# Antibody Fv designs against the dystrophin CH domain

Target, the calponin-homology (CH) domain of human dystrophin: DVQKKTFTKWVNAQFSKFGKQHIENLFSDLQDGRRLLDLLEGLTGQKLPKEKGSTRVHALNNVNKALRVLQNNNVDLVNIGSTDIVDGNHKLTLGLIWNIILHWQ

Starting Fv, with its heavy (H:) and light (L:) chains each numbered sequentially: VH: EVQLVQSGAEVKKPGASVKVSCKASGYEFILYPIHWVRQAPGQGLEWIGYIKPVFDEETYARKFQGRVTMTADTSTSTVYMELSSLRSEDTAVYYCARPRIPRYSELGYWGQGTLVTVSS VL: DVQVTQSPSSLSASVGDRVTITCRSSQSLLDSNGKNRLSWYLHKPGKAPQLLIYEASKRLSGVPDRFSGSGSGTDFTLTISSLQPEDFATYYCQQTLRVPLTFGQGTKVEIK

Modelled complex:
């Protein structure tokens, strides 16, 4: 609960810096990968187009793109897959965000 | 402004325990580990360990394993270091310190130090 | 464990002198990103240690430019180009590549 609140605050501080809408729920608002791509676009400066659709396959594709960007930036992703994020796994979503914080904070 | 404020000096007898506090302010407390470093009279700096409040995870130097316990209270943004079975050799100034950035251990911010005196 | 050894253990110098302190590590301190995990601190009695240099050569903001760090791998140097009265202190190197984090034994810089 303290982790969720603090990590959400950090993500939203980045979104404020990038001029983007805030998220409300870290676990549900990242499931489709769109906000994750928004975050990484701001952090890396790289344009990261999103899938046009909203199916599970589109969400998995968005999250896979995000994970690939993170790997390319030497972020540790041990045991985190795109299905974990799309399914809203609390522990693995927190782990993903922590590794982003650790790299960019 | 990042600040680390430590509890006051302690005088202890051999065999006792001491618990030193380190209250953090001016930054997001759980994002950064807190390290503990000591300096005995006439000696150099010695690393004791750190705690990562984000996961309540601790790592201690082998020399202190079994005698030191570090805890974090996120509600008060305070870290505690408890050293048990005190000996005269544990007489030292104890510092808490926070790294510049969470990933690396370059200790950019330090508490004022807490003198712990162990005398028989 | 990674050991770091400083030399000299002490030195005497006058204001205006150039001072050089060395730090030798038992293992390379290059990390996987090619950065040297070696820091330098200044410590005066009654005060907390002060970080001066990180990544072997990067000055922390607010540290005067007379302080410079150099070296790579196992051999590192802290240089004070023109010693000032406030620089009389003990200096420590620290490796931060591997736990346990280890400090050198210190170099006491004294007024001649």
């Amino acid at each position: 609960d303290v982790q969720k609140k603090t990590f959400t605050k950090w993500v939203n501080a980045q979104f404020s810096k990038f001029g983007k809408q805030h998220i409300e729920n870290l676990f549900s608002d990242l499931q489709d990968g769109r906000r994750l791509l928004d975050l990484l676009e701001g952090l890396t400066g790289q344009k990261l187009p999103k899938e046009k659709g909203s199916t599970r396959v589109h969400a998995l594709n968005n999250v896979n793109k995000a994970l690939r960007v993170l790997q390319n930036n030497n972020v540790d992703l041990v045991n985190i897959g795109s299905t974990d994020i799309v399914d809203g796994n609390h522990k693995l979503t927190l782990g993903l965000i922590w590794n982003i914080i650790l790299h960019w904070q | 402004e990042v600040q680390l404020v430590q509890s006051g000096a302690e005088v202890k007898k051999p065999g006792a325990s001491v618990k030193v506090s380190c209250k953090a302010s001016g930054y997001e407390f759980i994002l950064y580990p807190i390290h503990w470093v000591r300096q005995a009279p006439g000696q150099g700096l010695e690393w004791i360990g750190y705690i990562k409040p984000v996961f309540d995870e601790e790592t201690y130097a082998r020399k202190f394993q079994g005698r030191v316990t570090m805890t974090a209270d996120t509600s008060t943004s305070t870290v505690y270091m408890e050293l048990s079975s005190l000996r005269s050799e544990d007489t030292a100034v104890y510092y808490c310190a926070r790294p510049r950035i969470p990933r690396y251990s370059e200790l950019g911010y330090w508490g004022q130090g807490t003198l712990v005196t162990v005398s028989s | 464990d990674v050991q770091v050894t400083q030399s000299p253990s002490s030195l005497s110098a006058s204001v205006g002198d150039r001072v050089t302190i060395t730090c030798r590590s038992s293992q390379s301190l290059l990390d996987s990103n090619g950065k040297n995990r070696l820091s330098w601190y200044l410590h005066k009695p009654g005060k907390a240690p002060q970080l001066l240099i990180y990544e072997a050569s990067k000055r922390l903001s607010g540290v005067p430019d007379r302080f410079s760090g150099s070296g790579s791998g196992t051999d590192f140097t802290l240089t004070i180009s023109s010693l000032q009265p406030e620089d009389f202190a003990t200096y420590y190197c620290q490796q931060t590549l591997r736990v346990p984090l280890t400090f050198g034994q210190g170099t006491k810089v004294e007024i001649k």

All structures were computer models, and the effects on binding were predicted from them rather than measured.

## H:Phe55→Trp

Judged against the starting design, the H:Phe55→Trp variant's predicted hold on the target was far firmer. In CDR-H2, phenylalanine had rested against target Gln3 and Trp98, whereas tryptophan lay against Phe7 and Trp98. The larger indole probably covered these two aromatic helix residues more fully. The change was carried forward.

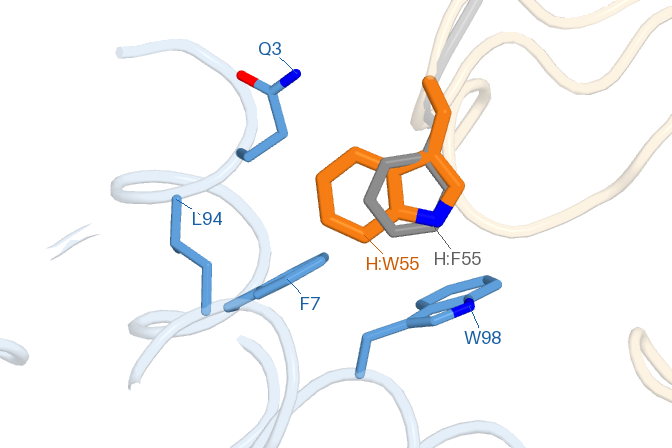
H:Phe55→Trp, with the old side chain in gray, the new one in orange, and target Gln3, Phe7, Leu94 and Trp98 in blue. These views use one predicted model apiece and draw its polar contacts as dashes; only those that persist from model to model count as bonds in the text.

## H:Ile30→Leu, H:Val54→Lys and H:Trp55→Gln

The variant with H:Ile30→Leu, H:Val54→Lys and H:Trp55→Gln showed far poorer predicted binding than the best design so far. H:Ile30 in CDR-H1 had touched target Val2, Gln3 and Thr6. H:Val54 and H:Trp55 had covered target Phe7 and Trp98, with the valine also making a backbone hydrogen bond to Gln3.

The variant could not be placed reliably on the target and was dropped. Charged and polar side chains may have suited the aromatic patch badly, but no change was tested alone.

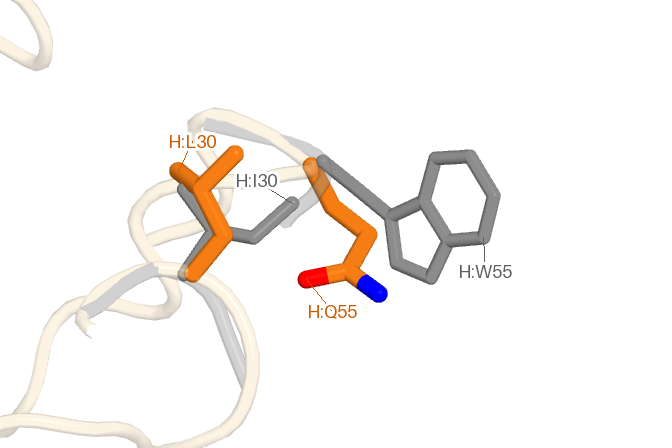
H:Ile30→Leu and H:Trp55→Gln, with the old binder overlaid on the new pose.

## H:Leu31→His, H:Val54→Tyr and H:Arg103→His

Following H:Leu31→His, H:Val54→Tyr and H:Arg103→His, predicted binding was greatly reduced, and the changes were discarded. H:Leu31 in CDR-H1 had nestled against target Thr6, Phe7 and Ile101, sharing Phe7 with H:Val54. H:Arg103 in CDR-H3 had only grazed target Leu102 and His103.

The new model was too uncertain to assign contacts. A polar histidine and a bulky tyrosine may have fitted poorly where aliphatic side chains had met a largely nonpolar surface.

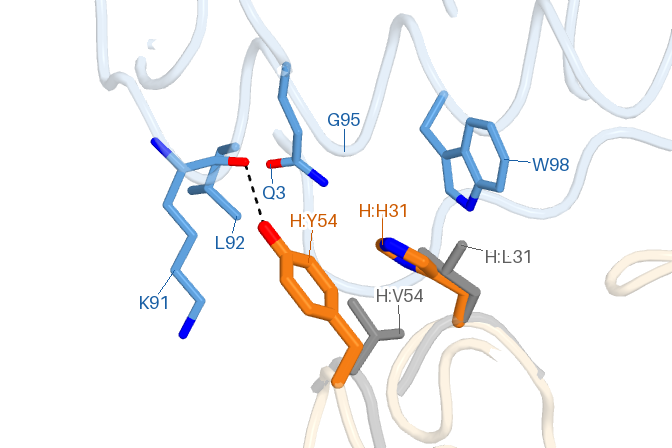
H:Leu31→His and H:Val54→Tyr near target Gln3, Lys91, Leu92, Gly95 and Trp98, with the old binder overlaid on the new pose.

## H:Trp55→Ser, H:Pro102→Tyr and H:Arg103→Ile

With H:Trp55→Ser, H:Pro102→Tyr and H:Arg103→Ile, the modelled hold was far looser than that of the best design so far. Serine removed the ring that had met target Phe7 and Trp98. In CDR-H3, tyrosine replaced a proline lying against target Gln105, and isoleucine replaced the lightly engaged arginine.

No dependable binding arrangement emerged. Lost aromatic packing and an altered loop shape were both plausible causes, and none of the changes was kept.

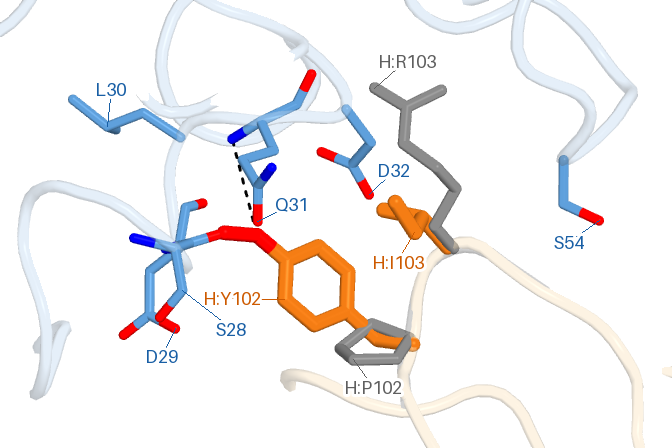
H:Pro102→Tyr and H:Arg103→Ile near target Ser28 through Asp32 and Ser54, with the old binder overlaid on the new pose.

## H:Ile30→Gln, H:Tyr32→His and H:Arg103→His

The design with H:Ile30→Gln, H:Tyr32→His and H:Arg103→His showed much poorer computed binding and was set aside. H:Ile30 had sat against the target's first helix, H:Tyr32 had hydrogen-bonded to target Gln105, and H:Arg103 had made only marginal contact.

Where the variant would sit was unclear. Glutamine may have been too polar to replace isoleucine, or histidine too short to reproduce the tyrosine's bond.

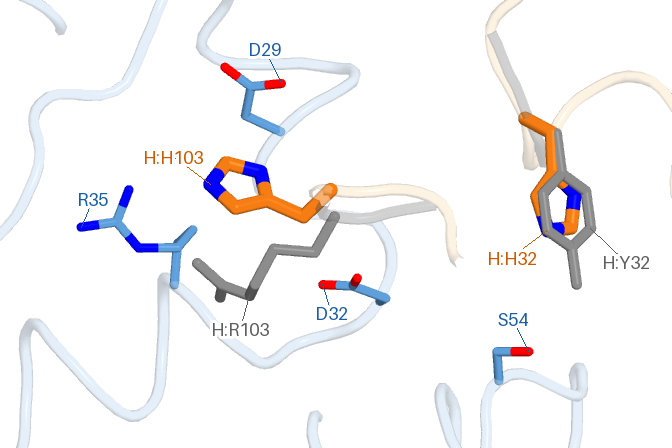
H:Arg103→His and H:Tyr32→His near target Asp29, Asp32, Arg35 and Ser54, with the old binder overlaid on the new pose.

## H:Glu28→Phe

Following H:Glu28→Phe in CDR-H1, predicted binding was sharply reduced. Glutamate had touched target Thr6 and Lys9 and formed a salt bridge with the lysine. Phenylalanine met Lys9 and Trp10 but could not pair with the charge, and nearby H:Ile30 lost its contact with target Gln3. The new aromatic contact apparently did not repay these losses, so glutamate stayed.

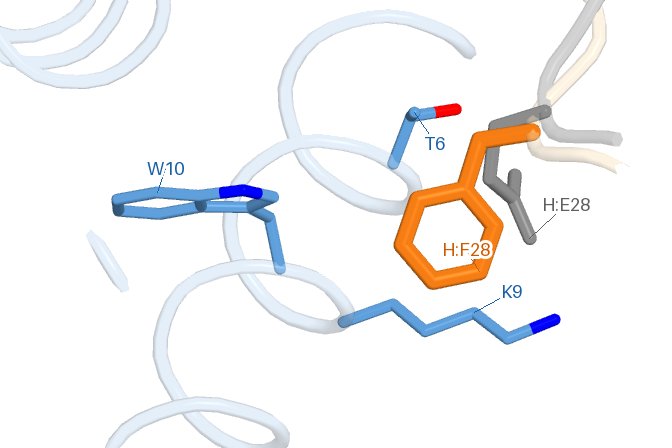
H:Glu28→Phe with target Thr6, Lys9 and Trp10.

## H:Glu58→Lys, H:Arg103→Lys and L:Asn33→Ser

Compared with the best design so far, the variant with H:Glu58→Lys, H:Arg103→Lys and L:Asn33→Ser had a firmer predicted hold. H:Lys103 settled against target Leu102, which arginine had only brushed, perhaps because its slimmer chain fitted the leucine better.

H:58 in CDR-H2 and L:33 in CDR-L1 made no consistent target contact before or after, although indirect effects could not be excluded. All three changes were carried forward.

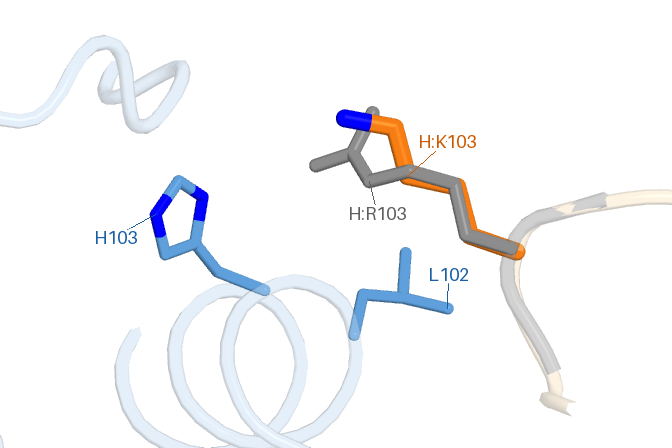
H:Arg103→Lys with target Leu102 and His103.

## H:Trp55→Phe, H:Ile101→Thr and L:Arg37→Leu

The variant with H:Trp55→Phe, H:Ile101→Thr and L:Arg37→Leu showed essentially unchanged predicted binding and was not adopted. Tryptophan had reached target Phe7, Leu94 and Trp98, while phenylalanine kept only Trp98. H:101 in CDR-H3 skimmed target Gln105 with either side chain, and L:37 in CDR-L1 had no lasting contact.

The contacts did not explain why giving up tryptophan cost so little here. The accompanying changes may have compensated, or those already kept may have made it less important.

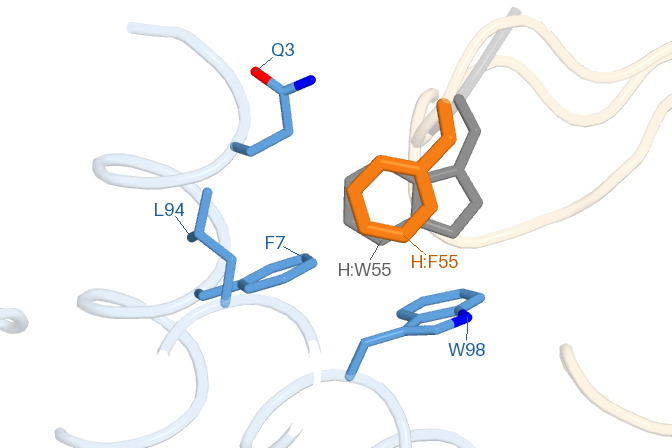
H:Trp55→Phe with target Gln3, Phe7, Leu94 and Trp98.

## H:Ile101→Thr, H:Ser105→Asn and L:Lys58→Asn

After H:Ile101→Thr, H:Ser105→Asn and L:Lys58→Asn, computed binding was slightly enhanced, and all three were kept. Threonine, like isoleucine, only just reached target Gln105. Neither H:105 in CDR-H3 nor L:58 in CDR-L2 engaged the target consistently in either form, so the small gain had no visible source.

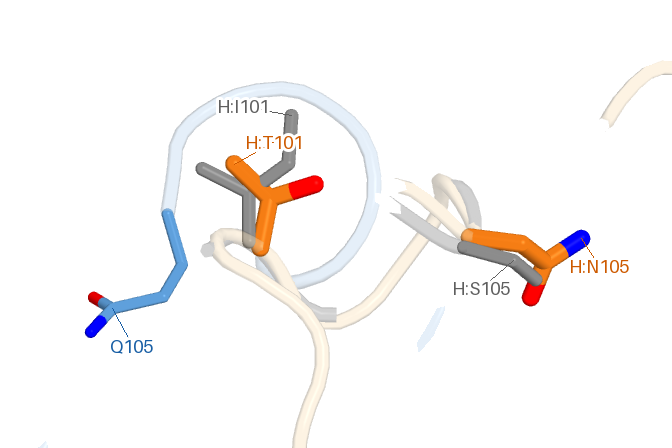
H:Ile101→Thr and H:Ser105→Asn with target Gln105.

## H:Glu28→Leu, H:Tyr32→Gln and H:Pro102→His

With H:Glu28→Leu, H:Tyr32→Gln and H:Pro102→His, the predicted hold was far looser than that of the best design so far. Leucine touched target Thr6, Lys9 and Trp10 but gave up the salt bridge. Glutamine merely brushed target Gln105 where tyrosine had hydrogen-bonded, and H:Lys103 lost target Leu102.

There were new contacts too. Where proline had leaned on target Gln105, histidine made a backbone hydrogen bond to it and met Trp98 and Leu102. H:Leu31 reached target Trp10, and framework residue H:Thr74 reached target Val2. These additions seemingly could not replace what was lost, and the design was dropped.

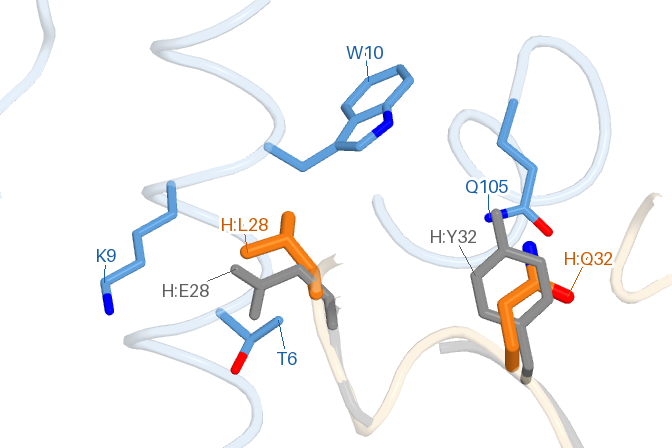
H:Glu28→Leu and H:Tyr32→Gln with target Thr6, Lys9, Trp10 and Gln105.

## L:Val99→Thr

The L:Val99→Thr variant showed about the same modelled binding as the best design so far. Neither side chain at this CDR-L3 position held a contact with the target, which probably explained the tolerance. H:Tyr32 gained packing against target Gln105 without evident benefit, and valine was retained.

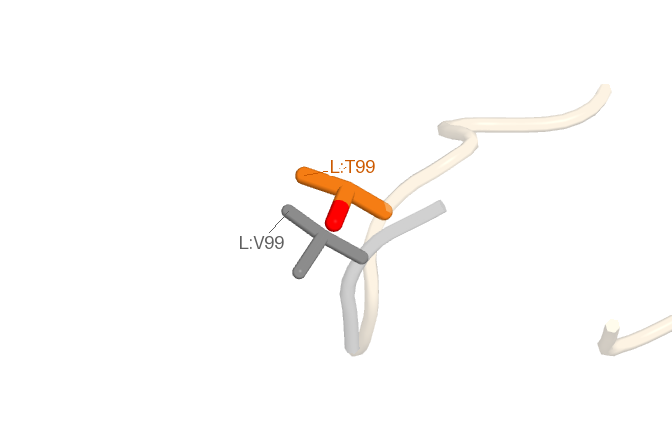
Close-up of L:Val99→Thr.

## H:Pro99→Thr

Following H:Pro99→Thr, predicted binding was slightly enhanced, and the change was kept. Neither residue at this CDR-H3 position had a stable target contact. Removing proline's backbone restraint may have let the loop settle better, though the contacts offered no evidence for this.

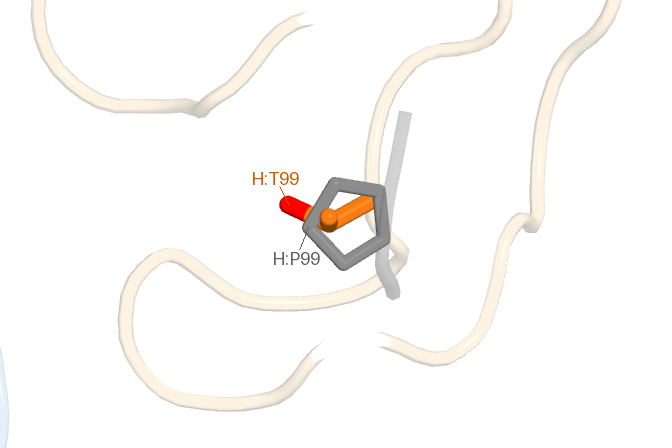
Close-up of H:Pro99→Thr.

## H:Ile30→Thr, H:Thr101→Leu and H:Pro102→Asp

Against the best design so far, the variant with H:Ile30→Thr, H:Thr101→Leu and H:Pro102→Asp had a much looser computed hold and was discarded. H:Ile30 had covered target Val2, Gln3 and Thr6, while H:Pro102 and, faintly, H:Thr101 had touched target Gln105.

The new placement was too doubtful to interpret. A smaller, more polar residue at H:30 or a charge in place of the proline ring could each have disturbed packing.

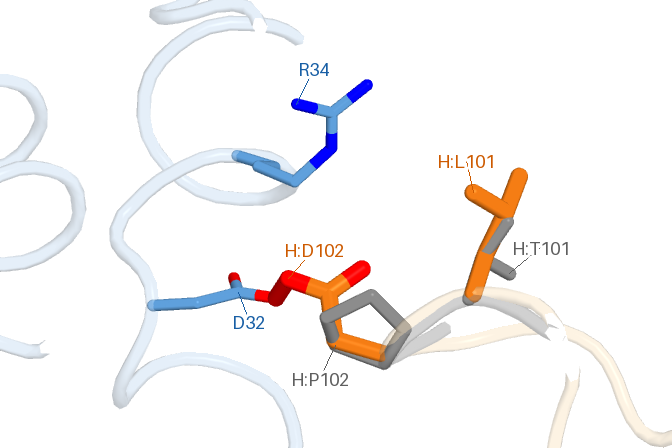
H:Pro102→Asp and H:Thr101→Leu near target Asp32 and Arg34, with the old binder overlaid on the new pose.

## H:Thr101→Tyr

The H:Thr101→Tyr variant showed roughly unchanged predicted binding, so threonine stayed. Despite its size, tyrosine still only grazed target Gln105, suggesting that this position lay at the rim of the interface. Elsewhere, H:Tyr32 gained packing against target Gln105 and H:Leu31 lost contact with target Trp98.

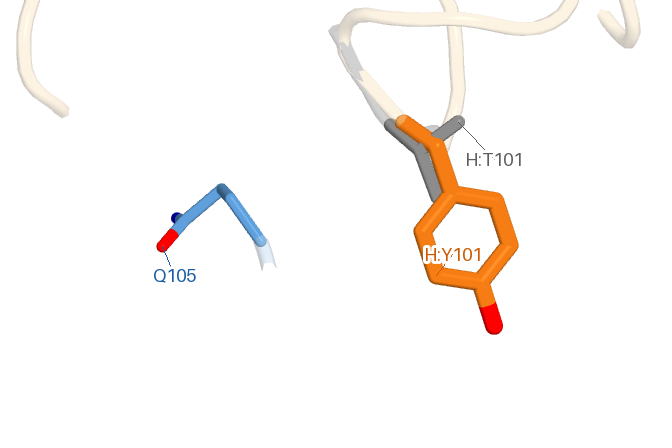
H:Thr101→Tyr with target Gln105.

## The final design

The best design overall was the one completed by H:Pro99→Thr, and it was predicted to bind far better than the start. It also carried H:Phe55→Trp, H:Glu58→Lys, H:Ile101→Thr, H:Arg103→Lys, H:Ser105→Asn, L:Asn33→Ser and L:Lys58→Asn.

Final sequence: VH: EVQLVQSGAEVKKPGASVKVSCKASGYEFILYPIHWVRQAPGQGLEWIGYIKPVWDEKTYARKFQGRVTMTADTSTSTVYMELSSLRSEDTAVYYCARTRTPKYNELGYWGQGTLVTVSS VL: DVQVTQSPSSLSASVGDRVTITCRSSQSLLDSSGKNRLSWYLHKPGKAPQLLIYEASNRLSGVPDRFSGSGSGTDFTLTISSLQPEDFATYYCQQTLRVPLTFGQGTKVEIK

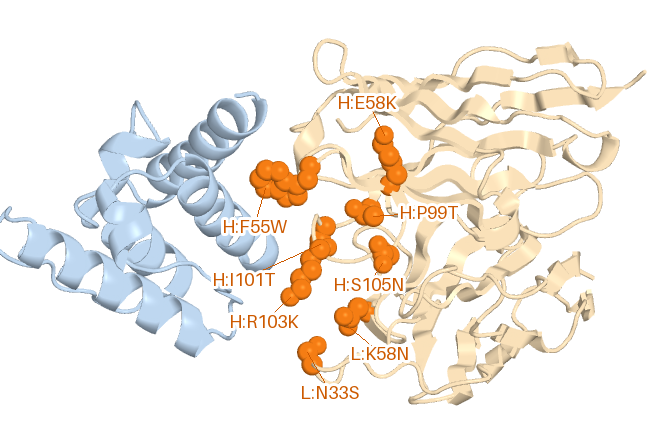
The final complex, with the target in pale blue, the binder in pale orange and the side chains that differ from the start as orange spheres.

## What the target wanted from a binder

The final interface was modelled with confidence and rested on the heavy chain. The predictions favored nonpolar side chains over the target's helices: H:Ile30 on Val2, Gln3 and Thr6, and H:Leu31, H:Val54 and H:Trp55 around Phe7 and Trp98. At H:55 they favored an aromatic ring, with tryptophan well ahead of phenylalanine in the only isolated comparison.

Around this core, they favored acidic H:Glu28 paired with target Lys9, the H:Tyr32 hydrogen bond and H:Pro102 ring at target Gln105, and H:Lys103 against target Leu102. H:101 accepted varied side chains.

The clearest thing to avoid was trading the salt bridge for hydrophobic contact. The predictions also disfavored designs that put polar or charged residues into the core or replaced H:Tyr32 or H:Pro102, although those changes came only in groups and their separate costs remained unknown.